# Designing a minibinder against a mycobacterial MafI family immunity protein

## The starting design

The starting design was a helical minibinder of 70 residues, modelled against a MafI family immunity protein from an unclassified Mycobacterium.

Target, possibly one domain of the protein: MSLLERLAEMLRLFEGRVPERDIAIAREFLDVGEYGVALEQLTYALTEYEAVPLRTSERAELLDLAHTMGIERSVEQIGDCPPYSDEQ

Starting binder: MLSLDELAERYAEKRNVGAEGYRYVRAAAAVAKKAQKEKGLSLEEAREYLAERLSLYFGEDEEVVREFFA

A model of the two together, with the target as the first chain:
Amino acid sequence: MSLLERLAEMLRLFEGRVPERDIAIAREFLDVGEYGVALEQLTYALTEYEAVPLRTSERAELLDLAHTMGIERSVEQIGDCPPYSDEQ
Amino acid sequence: MLSLDELAERYAEKRNVGAEGYRYVRAAAAVAKKAQKEKGLSLEEAREYLAERLSLYFGEDEEVVREFFA
């Protein structure tokens, strides 16, 4: 899957779990090919208010995106999110 | 004839936004250029759109943003 498709999927998964305004802003960046800032906006929103719990698969994908794009701040923010209490 | 890119750069310099801020400013310029093309905006309308995006992204009043364009 392309970076565009991967980021679009992550934004869809976090709808309702991250404020709508942050999702909309990240989507605007995605629509103009600013994939790095789209990820930065999403990972900022994951920790700005209450840290959003992440499933193992969600954390792995976000970390891979952050490492692929070389965004250390996003790696740190992802690391600050607690695990999801539901297994899987 | 300041382009949207030049206005965004002025904002970034005068506000002294830092490295991460420069990335957001470039993204704002890209968003405004896309809107200009898709909606057929005049230069003045596109400038207002850019000010709105920067206001949203940086949490500043649009009037303050426009002052940095000067």

The binder's second helix supplied most of the interface. Its Tyr24, Ala27, Ala30, Val31 and Lys34 covered a patch formed by the target's Phe29, Val32 and Val37, bordered by Glu28 and the loop residue Glu34. The binder's Glu20 and Arg23 made salt bridges to the target's Arg73 and Glu40, respectively. From the binder's third helix, Leu56 and Tyr57 met the target's Ile25, while Arg53 and Tyr57 made polar contacts with its Glu28.

All structures here were computed, and every reported effect rests on a prediction rather than a measurement. Each trial made one mutation in the current lead, the best design up to that point.

## Trial 1: lysine in place of Ala30

With lysine at position 30, the binder's predicted affinity rose. Alanine, on the second helix, had touched only the target's Val32. Lysine kept that contact and reached the target's Glu34, forming a salt bridge. A long hydrocarbon stem with a positive tip plausibly suited a nonpolar residue beside an acidic one, although contacts elsewhere also shifted. This variant became the current lead.

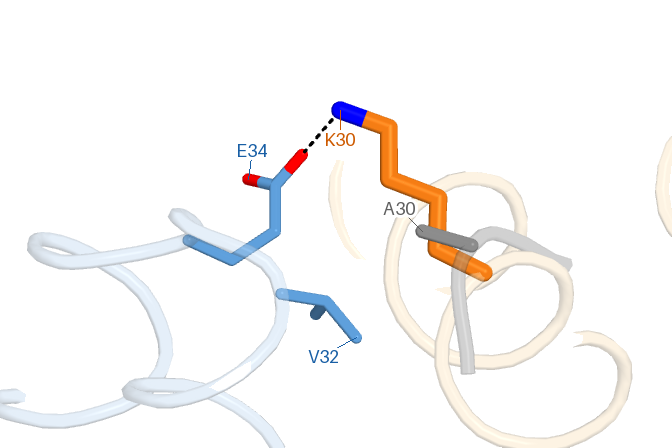
Lysine (orange) in place of Ala30 (gray), with the target's Val32 and Glu34 (blue). Throughout, dashed lines are the polar contacts of just the one model drawn; the text goes by what most predictions agree on, which may be fewer bonds.

## Trial 2: leucine in place of Glu52

Predicted binding by the leucine variant trailed far behind that of the current lead. In the lead, Glu52 on the third helix formed a salt bridge with the target's Arg21, whereas leucine found no lasting partner. Losing that charge pair was the likely cost, and glutamate stayed.

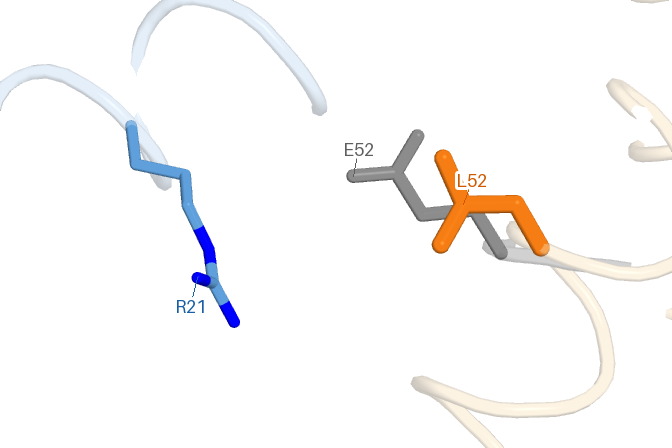
Leucine in place of Glu52, with the target's Arg21.

## Trial 3: valine in place of Ala27

With valine at position 27, the modelled complex seemed much more loosely bound. Alanine, midway along the second helix, had nestled against the target's Phe29, Glu34 and Val37. Valine lost the Val37 contact, and the binder's Val31 came away from the target's Phe29. The larger side chain probably kept the helix from seating closely, and alanine was retained.

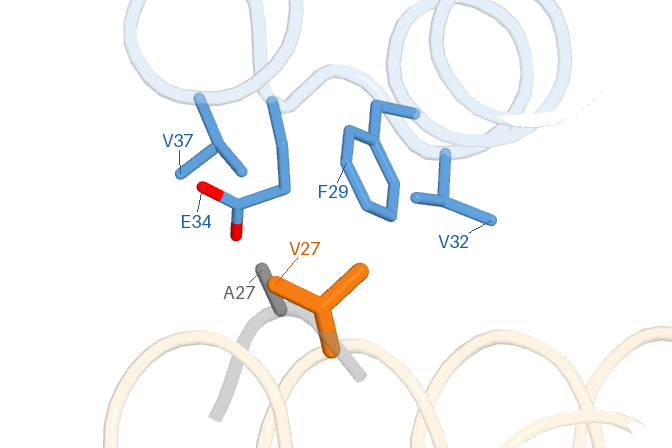
Valine in place of Ala27, with the target's Phe29, Val32, Glu34 and Val37.

## Trial 4: phenylalanine in place of Lys34

Phenylalanine at binder position 34 was predicted to impair recognition of the target. Both side chains rested on the target's Val32 from late in the second helix, so the contacts did not explain the decline. Lysine's flexibility or charge may have suited the acidic surroundings better, and it was kept.

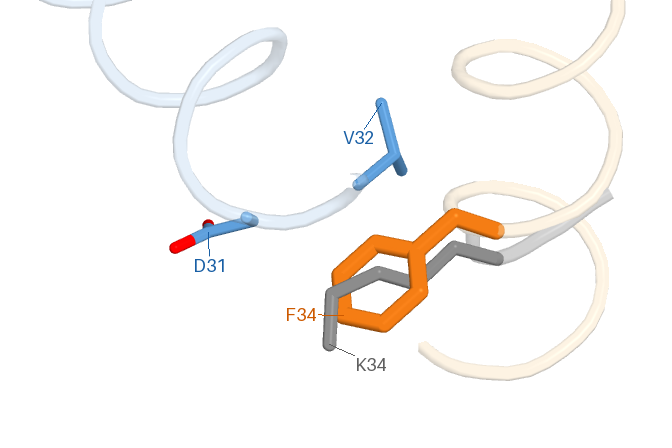
Phenylalanine in place of Lys34, with the target's Asp31 and Val32.

## Trial 5: arginine in place of Val31

The arginine variant, set against the current lead, was a much weaker predicted binder. Val31, on the second helix, had fitted against the target's Glu28, Phe29 and Val32. With arginine, the binder could not be placed reliably. Although Glu28 offered an opposite charge, the site probably lacked room for a long, charged group. Valine stayed.

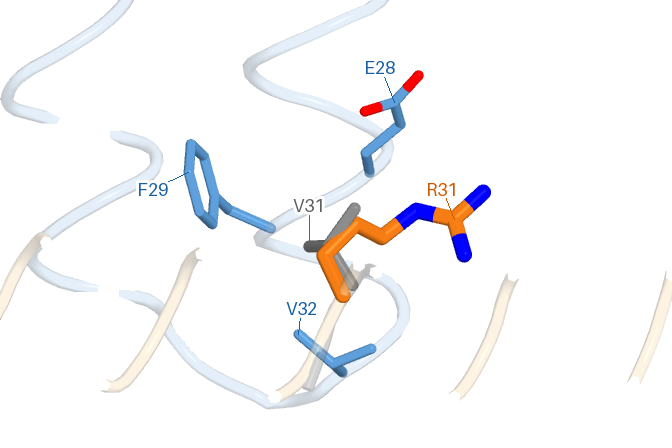
Arginine in place of Val31, with the target's Glu28, Phe29 and Val32.

## Trial 6: asparagine in place of Val31

With asparagine at position 31, predicted affinity fell sharply, and the binding arrangement was again uncertain. Asparagine is close to valine in size, which suggested that polarity also mattered: an amide is a poor partner for the target's Phe29 and Val32. The mutation was dropped.

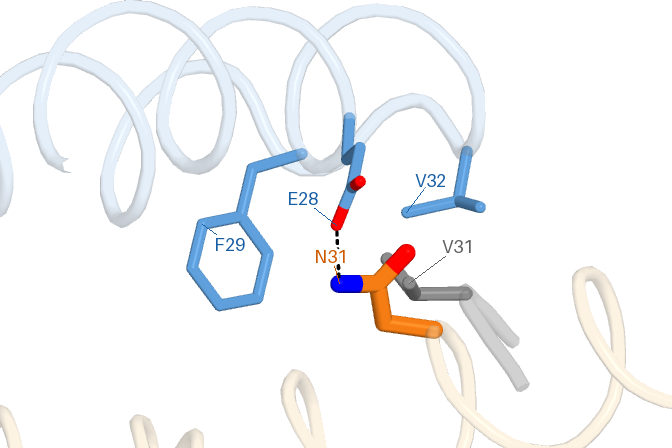
Asparagine in place of Val31, with the target's Glu28, Phe29 and Val32.

## Trial 7: tyrosine in place of Lys34

Computed binding by the tyrosine variant fell far short of the current lead's. Like lysine and phenylalanine, tyrosine touched the target's Val32. Both rings had now fared worse than lysine, consistent with a preference for flexibility or positive charge, but the contacts did not show why tyrosine cost more. Lysine remained.

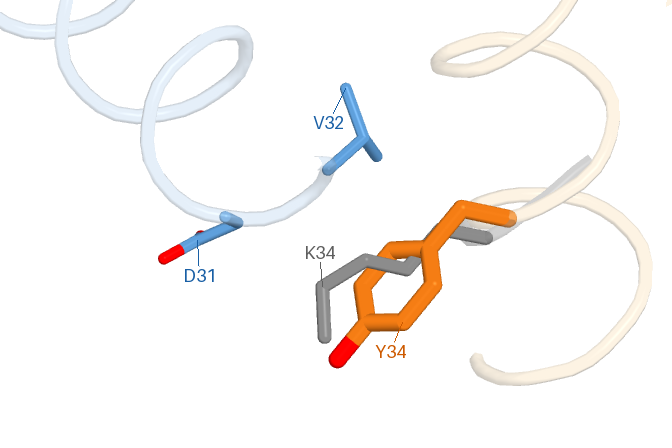
Tyrosine in place of Lys34, with the target's Asp31 and Val32.

## Trial 8: proline in place of Lys30

With proline at position 30, the modelled complex appeared far less tightly bound. Proline still touched the target's Val32 but lost all contact with its Glu34, including the salt bridge. Lacking a backbone amide hydrogen, it may also have strained the second helix. It was not adopted.

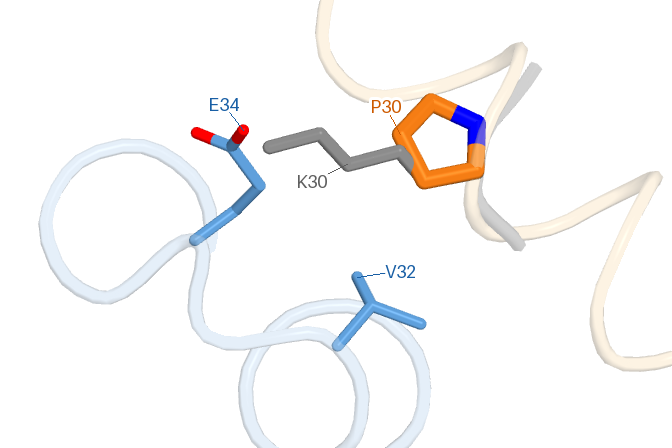
Proline in place of Lys30, with the target's Val32 and Glu34.

## Trial 9: asparagine in place of Lys30

Recognition of the target was expected to deteriorate with asparagine at position 30. Asparagine kept the contact with the target's Val32 and exchanged the salt bridge to its Glu34 for a hydrogen bond. The binder's Arg26 picked up a bridge to Glu34, but this apparently did not replace lysine's combination of reach and charge. Lysine was kept.

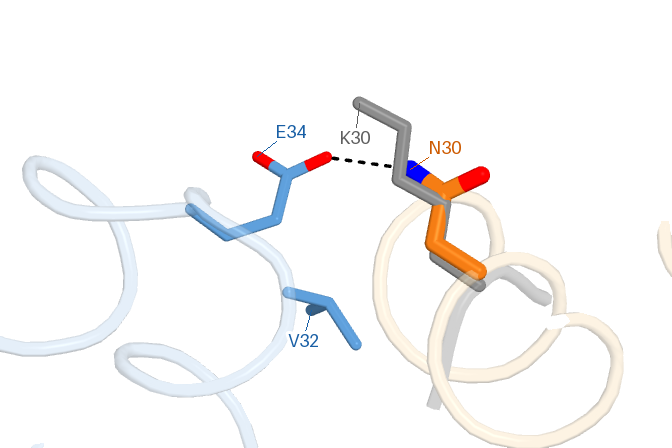
Asparagine in place of Lys30, with the target's Val32 and Glu34.

## Trial 10: histidine in place of Ala27

The histidine variant was predicted to be a far weaker binder than the current lead. Alanine had sat against the target's Phe29, Glu34 and Val37, but histidine gave no dependable model of the complex. Together with the valine result, this suggested space for little more than a methyl group. Alanine stayed.

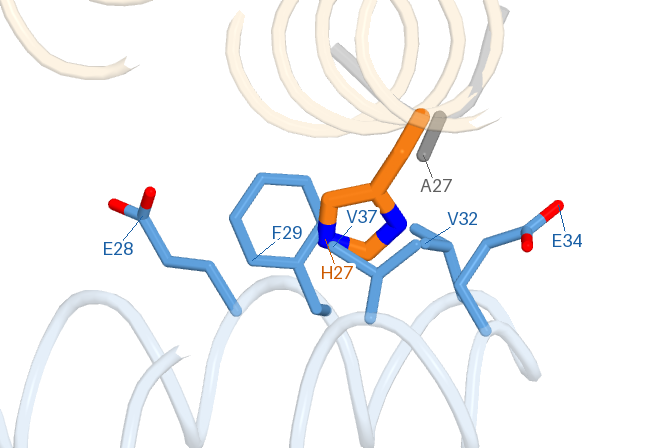
Histidine in place of Ala27, laid onto the earlier design's pose, with the target's Glu28, Phe29, Val32, Glu34 and Val37.

## Trial 11: asparagine in place of Arg53

With asparagine at position 53, predicted affinity stayed about where it was. The third helix lost arginine's salt bridge to the target's Glu28, and asparagine made no persistent contact. Meanwhile the binder's Tyr24 gained hydrogen bonds to the target's Gln41, and its Leu56 met the target's Ile25. Either the bridge contributed little or these shifts offset its loss. The lead was unchanged.

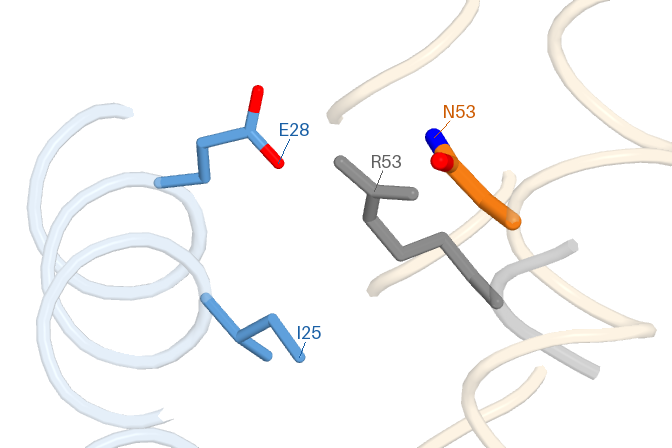
Asparagine in place of Arg53, with the target's Ile25 and Glu28.

## Trial 12: tryptophan in place of Lys30

Predicted binding by the tryptophan variant lagged far behind that of the current lead. Where lysine had spanned the target's Val32 and Glu34, tryptophan left the binder's placement in doubt. Its rigid, uncharged rings could not form the salt bridge and may have crowded the site. It was discarded.

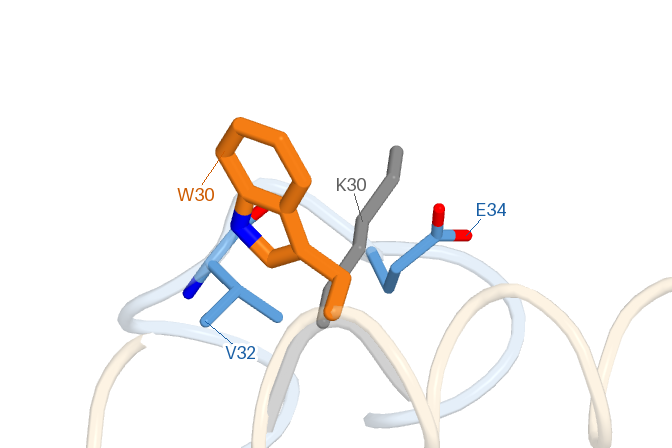
Tryptophan in place of Lys30, laid onto the earlier design's pose, with the target's Val32 and Glu34.

## Trial 13: valine in place of Tyr24

With valine at position 24, the modelled complex seemed more tightly bound. Tyrosine, on the second helix, had leaned on the target's Phe29 and Val37, which valine only grazed. Elsewhere, the binder's Leu56 and Tyr57 regained the target's Ile25, and its Glu20 again paired with the target's Arg73. The binder's Val31 lost the target's Phe29, and its Tyr49 lost a hydrogen bond to the target's Glu28. Removing the ring may have let the helices settle more comfortably. This variant, carrying Lys30 and Val24, became the current lead.

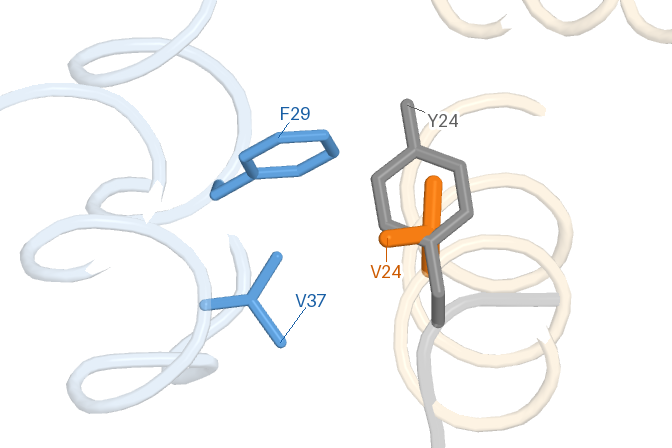
Valine in place of Tyr24, with the target's Phe29 and Val37.

## Trial 14: histidine in place of Ala27, alongside Val24

Histidine at position 27 was predicted to harm recognition severely in the new lead too. Alanine had still contacted the target's Phe29, Glu34 and Val37, and histidine again yielded no trustworthy arrangement. Shrinking the residue one helical turn away had apparently made no room for it, so alanine remained.

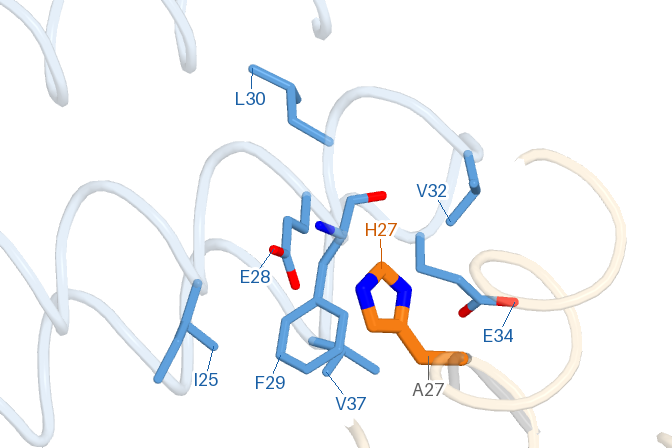
Histidine in place of Ala27, laid onto the earlier design's pose, with the target's Ile25, Glu28, Phe29, Leu30, Val32, Glu34 and Val37.

## Trial 15: isoleucine in place of Leu56

The isoleucine variant and the current lead were roughly equivalent predicted binders. Leucine, on the third helix, had lain against the target's Arg21 and Ile25. Isoleucine kept the Ile25 contact and met Arg21 through a backbone hydrogen bond instead. Either aliphatic shape seemed to serve, and leucine was retained.

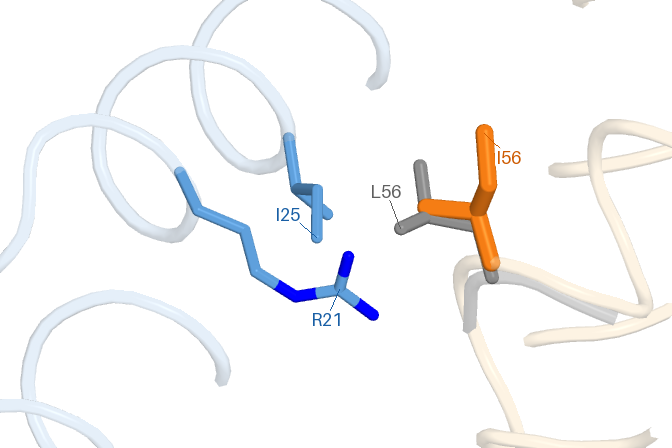
Isoleucine in place of Leu56, with the target's Arg21 and Ile25.

## Trial 16: arginine in place of Lys14

With arginine at position 14, computed affinity was essentially unchanged. Neither side chain made a lasting contact with the target from this spot on the first helix, and the charge was preserved, so little effect was unsurprising. The mutation was not carried forward.

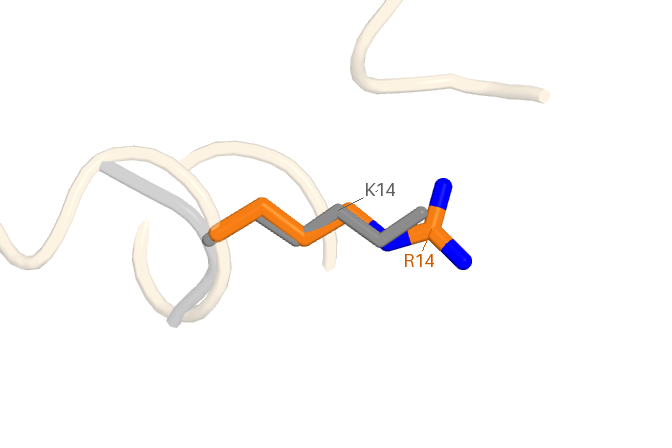
Arginine in place of Lys14, with no target residue close enough to be drawn.

## Trial 17: phenylalanine in place of Glu20

Predicted binding by the phenylalanine variant resembled that of the current lead. Early in the second helix, glutamate had paired with the target's Arg73 while lying against its like-charged Glu40. Phenylalanine still touched Glu40 but removed both the attraction and the repulsion, which may have roughly cancelled. Glutamate stayed.

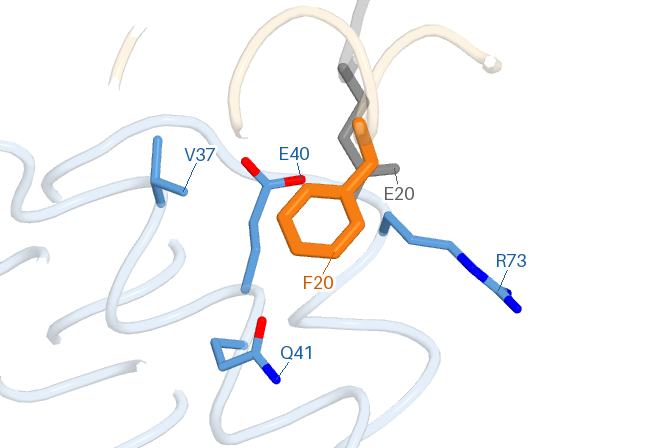
Phenylalanine in place of Glu20, with the target's Val37, Glu40, Gln41 and Arg73.

## Trial 18: methionine in place of Val31

With methionine at position 31, the predicted complex seemed much more loosely bound. In this lead, valine touched the target's Glu28 and Val32, whereas methionine gave no reliable placement. Hydrophobicity alone was apparently insufficient. With the arginine and asparagine results, this pointed to a need for something both compact and nonpolar, and valine was kept.

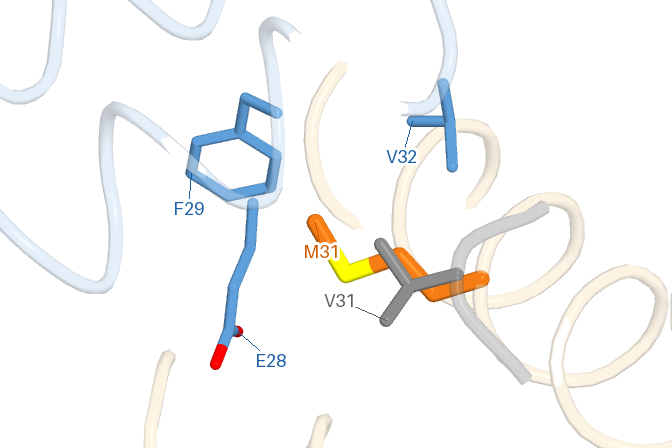
Methionine in place of Val31, with the target's Glu28, Phe29 and Val32.

## Trial 19: proline in place of Ala19

Recognition was expected to continue about unaltered with proline at position 19. Neither residue made steady contact with the target. The position lay near the start of the second helix, where proline is generally tolerated better than in mid-helix. The lead was unchanged.

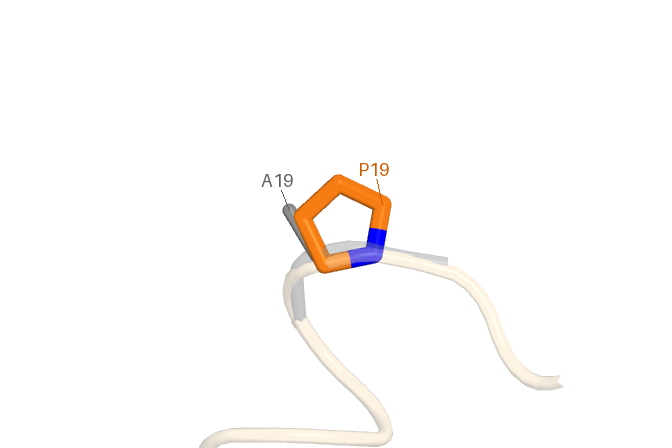
Proline in place of Ala19, with no target residue close enough to be drawn.

## The best design

The best design came from trial 13, with lysine in place of Ala30 and valine in place of Tyr24. It was predicted to bind far better than the starting design, and its interface was modelled with confidence.

Final binder: MLSLDELAERYAEKRNVGAEGYRVVRAAAKVAKKAQKEKGLSLEEAREYLAERLSLYFGEDEEVVREFFA

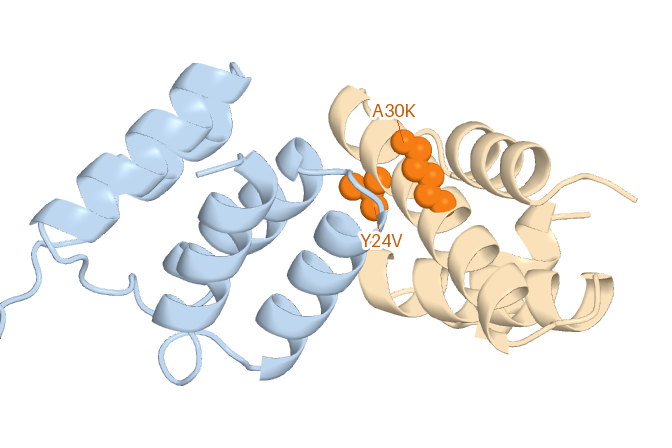
The whole final complex, with the target pale blue, the binder pale orange and the side chains that differ from the start as orange spheres.

## What this target wants from a binder

The predictions favored a helix seated closely on the target's Phe29, Val32 and Val37, with alanine at binder position 27 and compact, nonpolar valine at 31. They disfavored larger residues at 27 and long or polar ones at 31. At 24, valine was preferred to tyrosine despite making less contact.

Along the acidic border, the predictions favored lysine at binder position 30, where it touched the target's Val32 and paired with its Glu34, and lysine at binder position 34. Aromatic rings at either position were disfavored, as were proline and asparagine at 30.

On the third helix, they favored Glu52 over leucine, probably for its pairing with the target's Arg21, though that bridge was not among the final design's contacts. Leucine or isoleucine at 56 served against the target's Ile25. The binder's Arg23 and Tyr57 also contributed contacts but were never varied. Positions 14, 19, 20 and 53 each tolerated the one mutation tried, so the salt bridges from Glu20 and Arg53 appeared less important than Lys30 and the close fit at 27 and 31.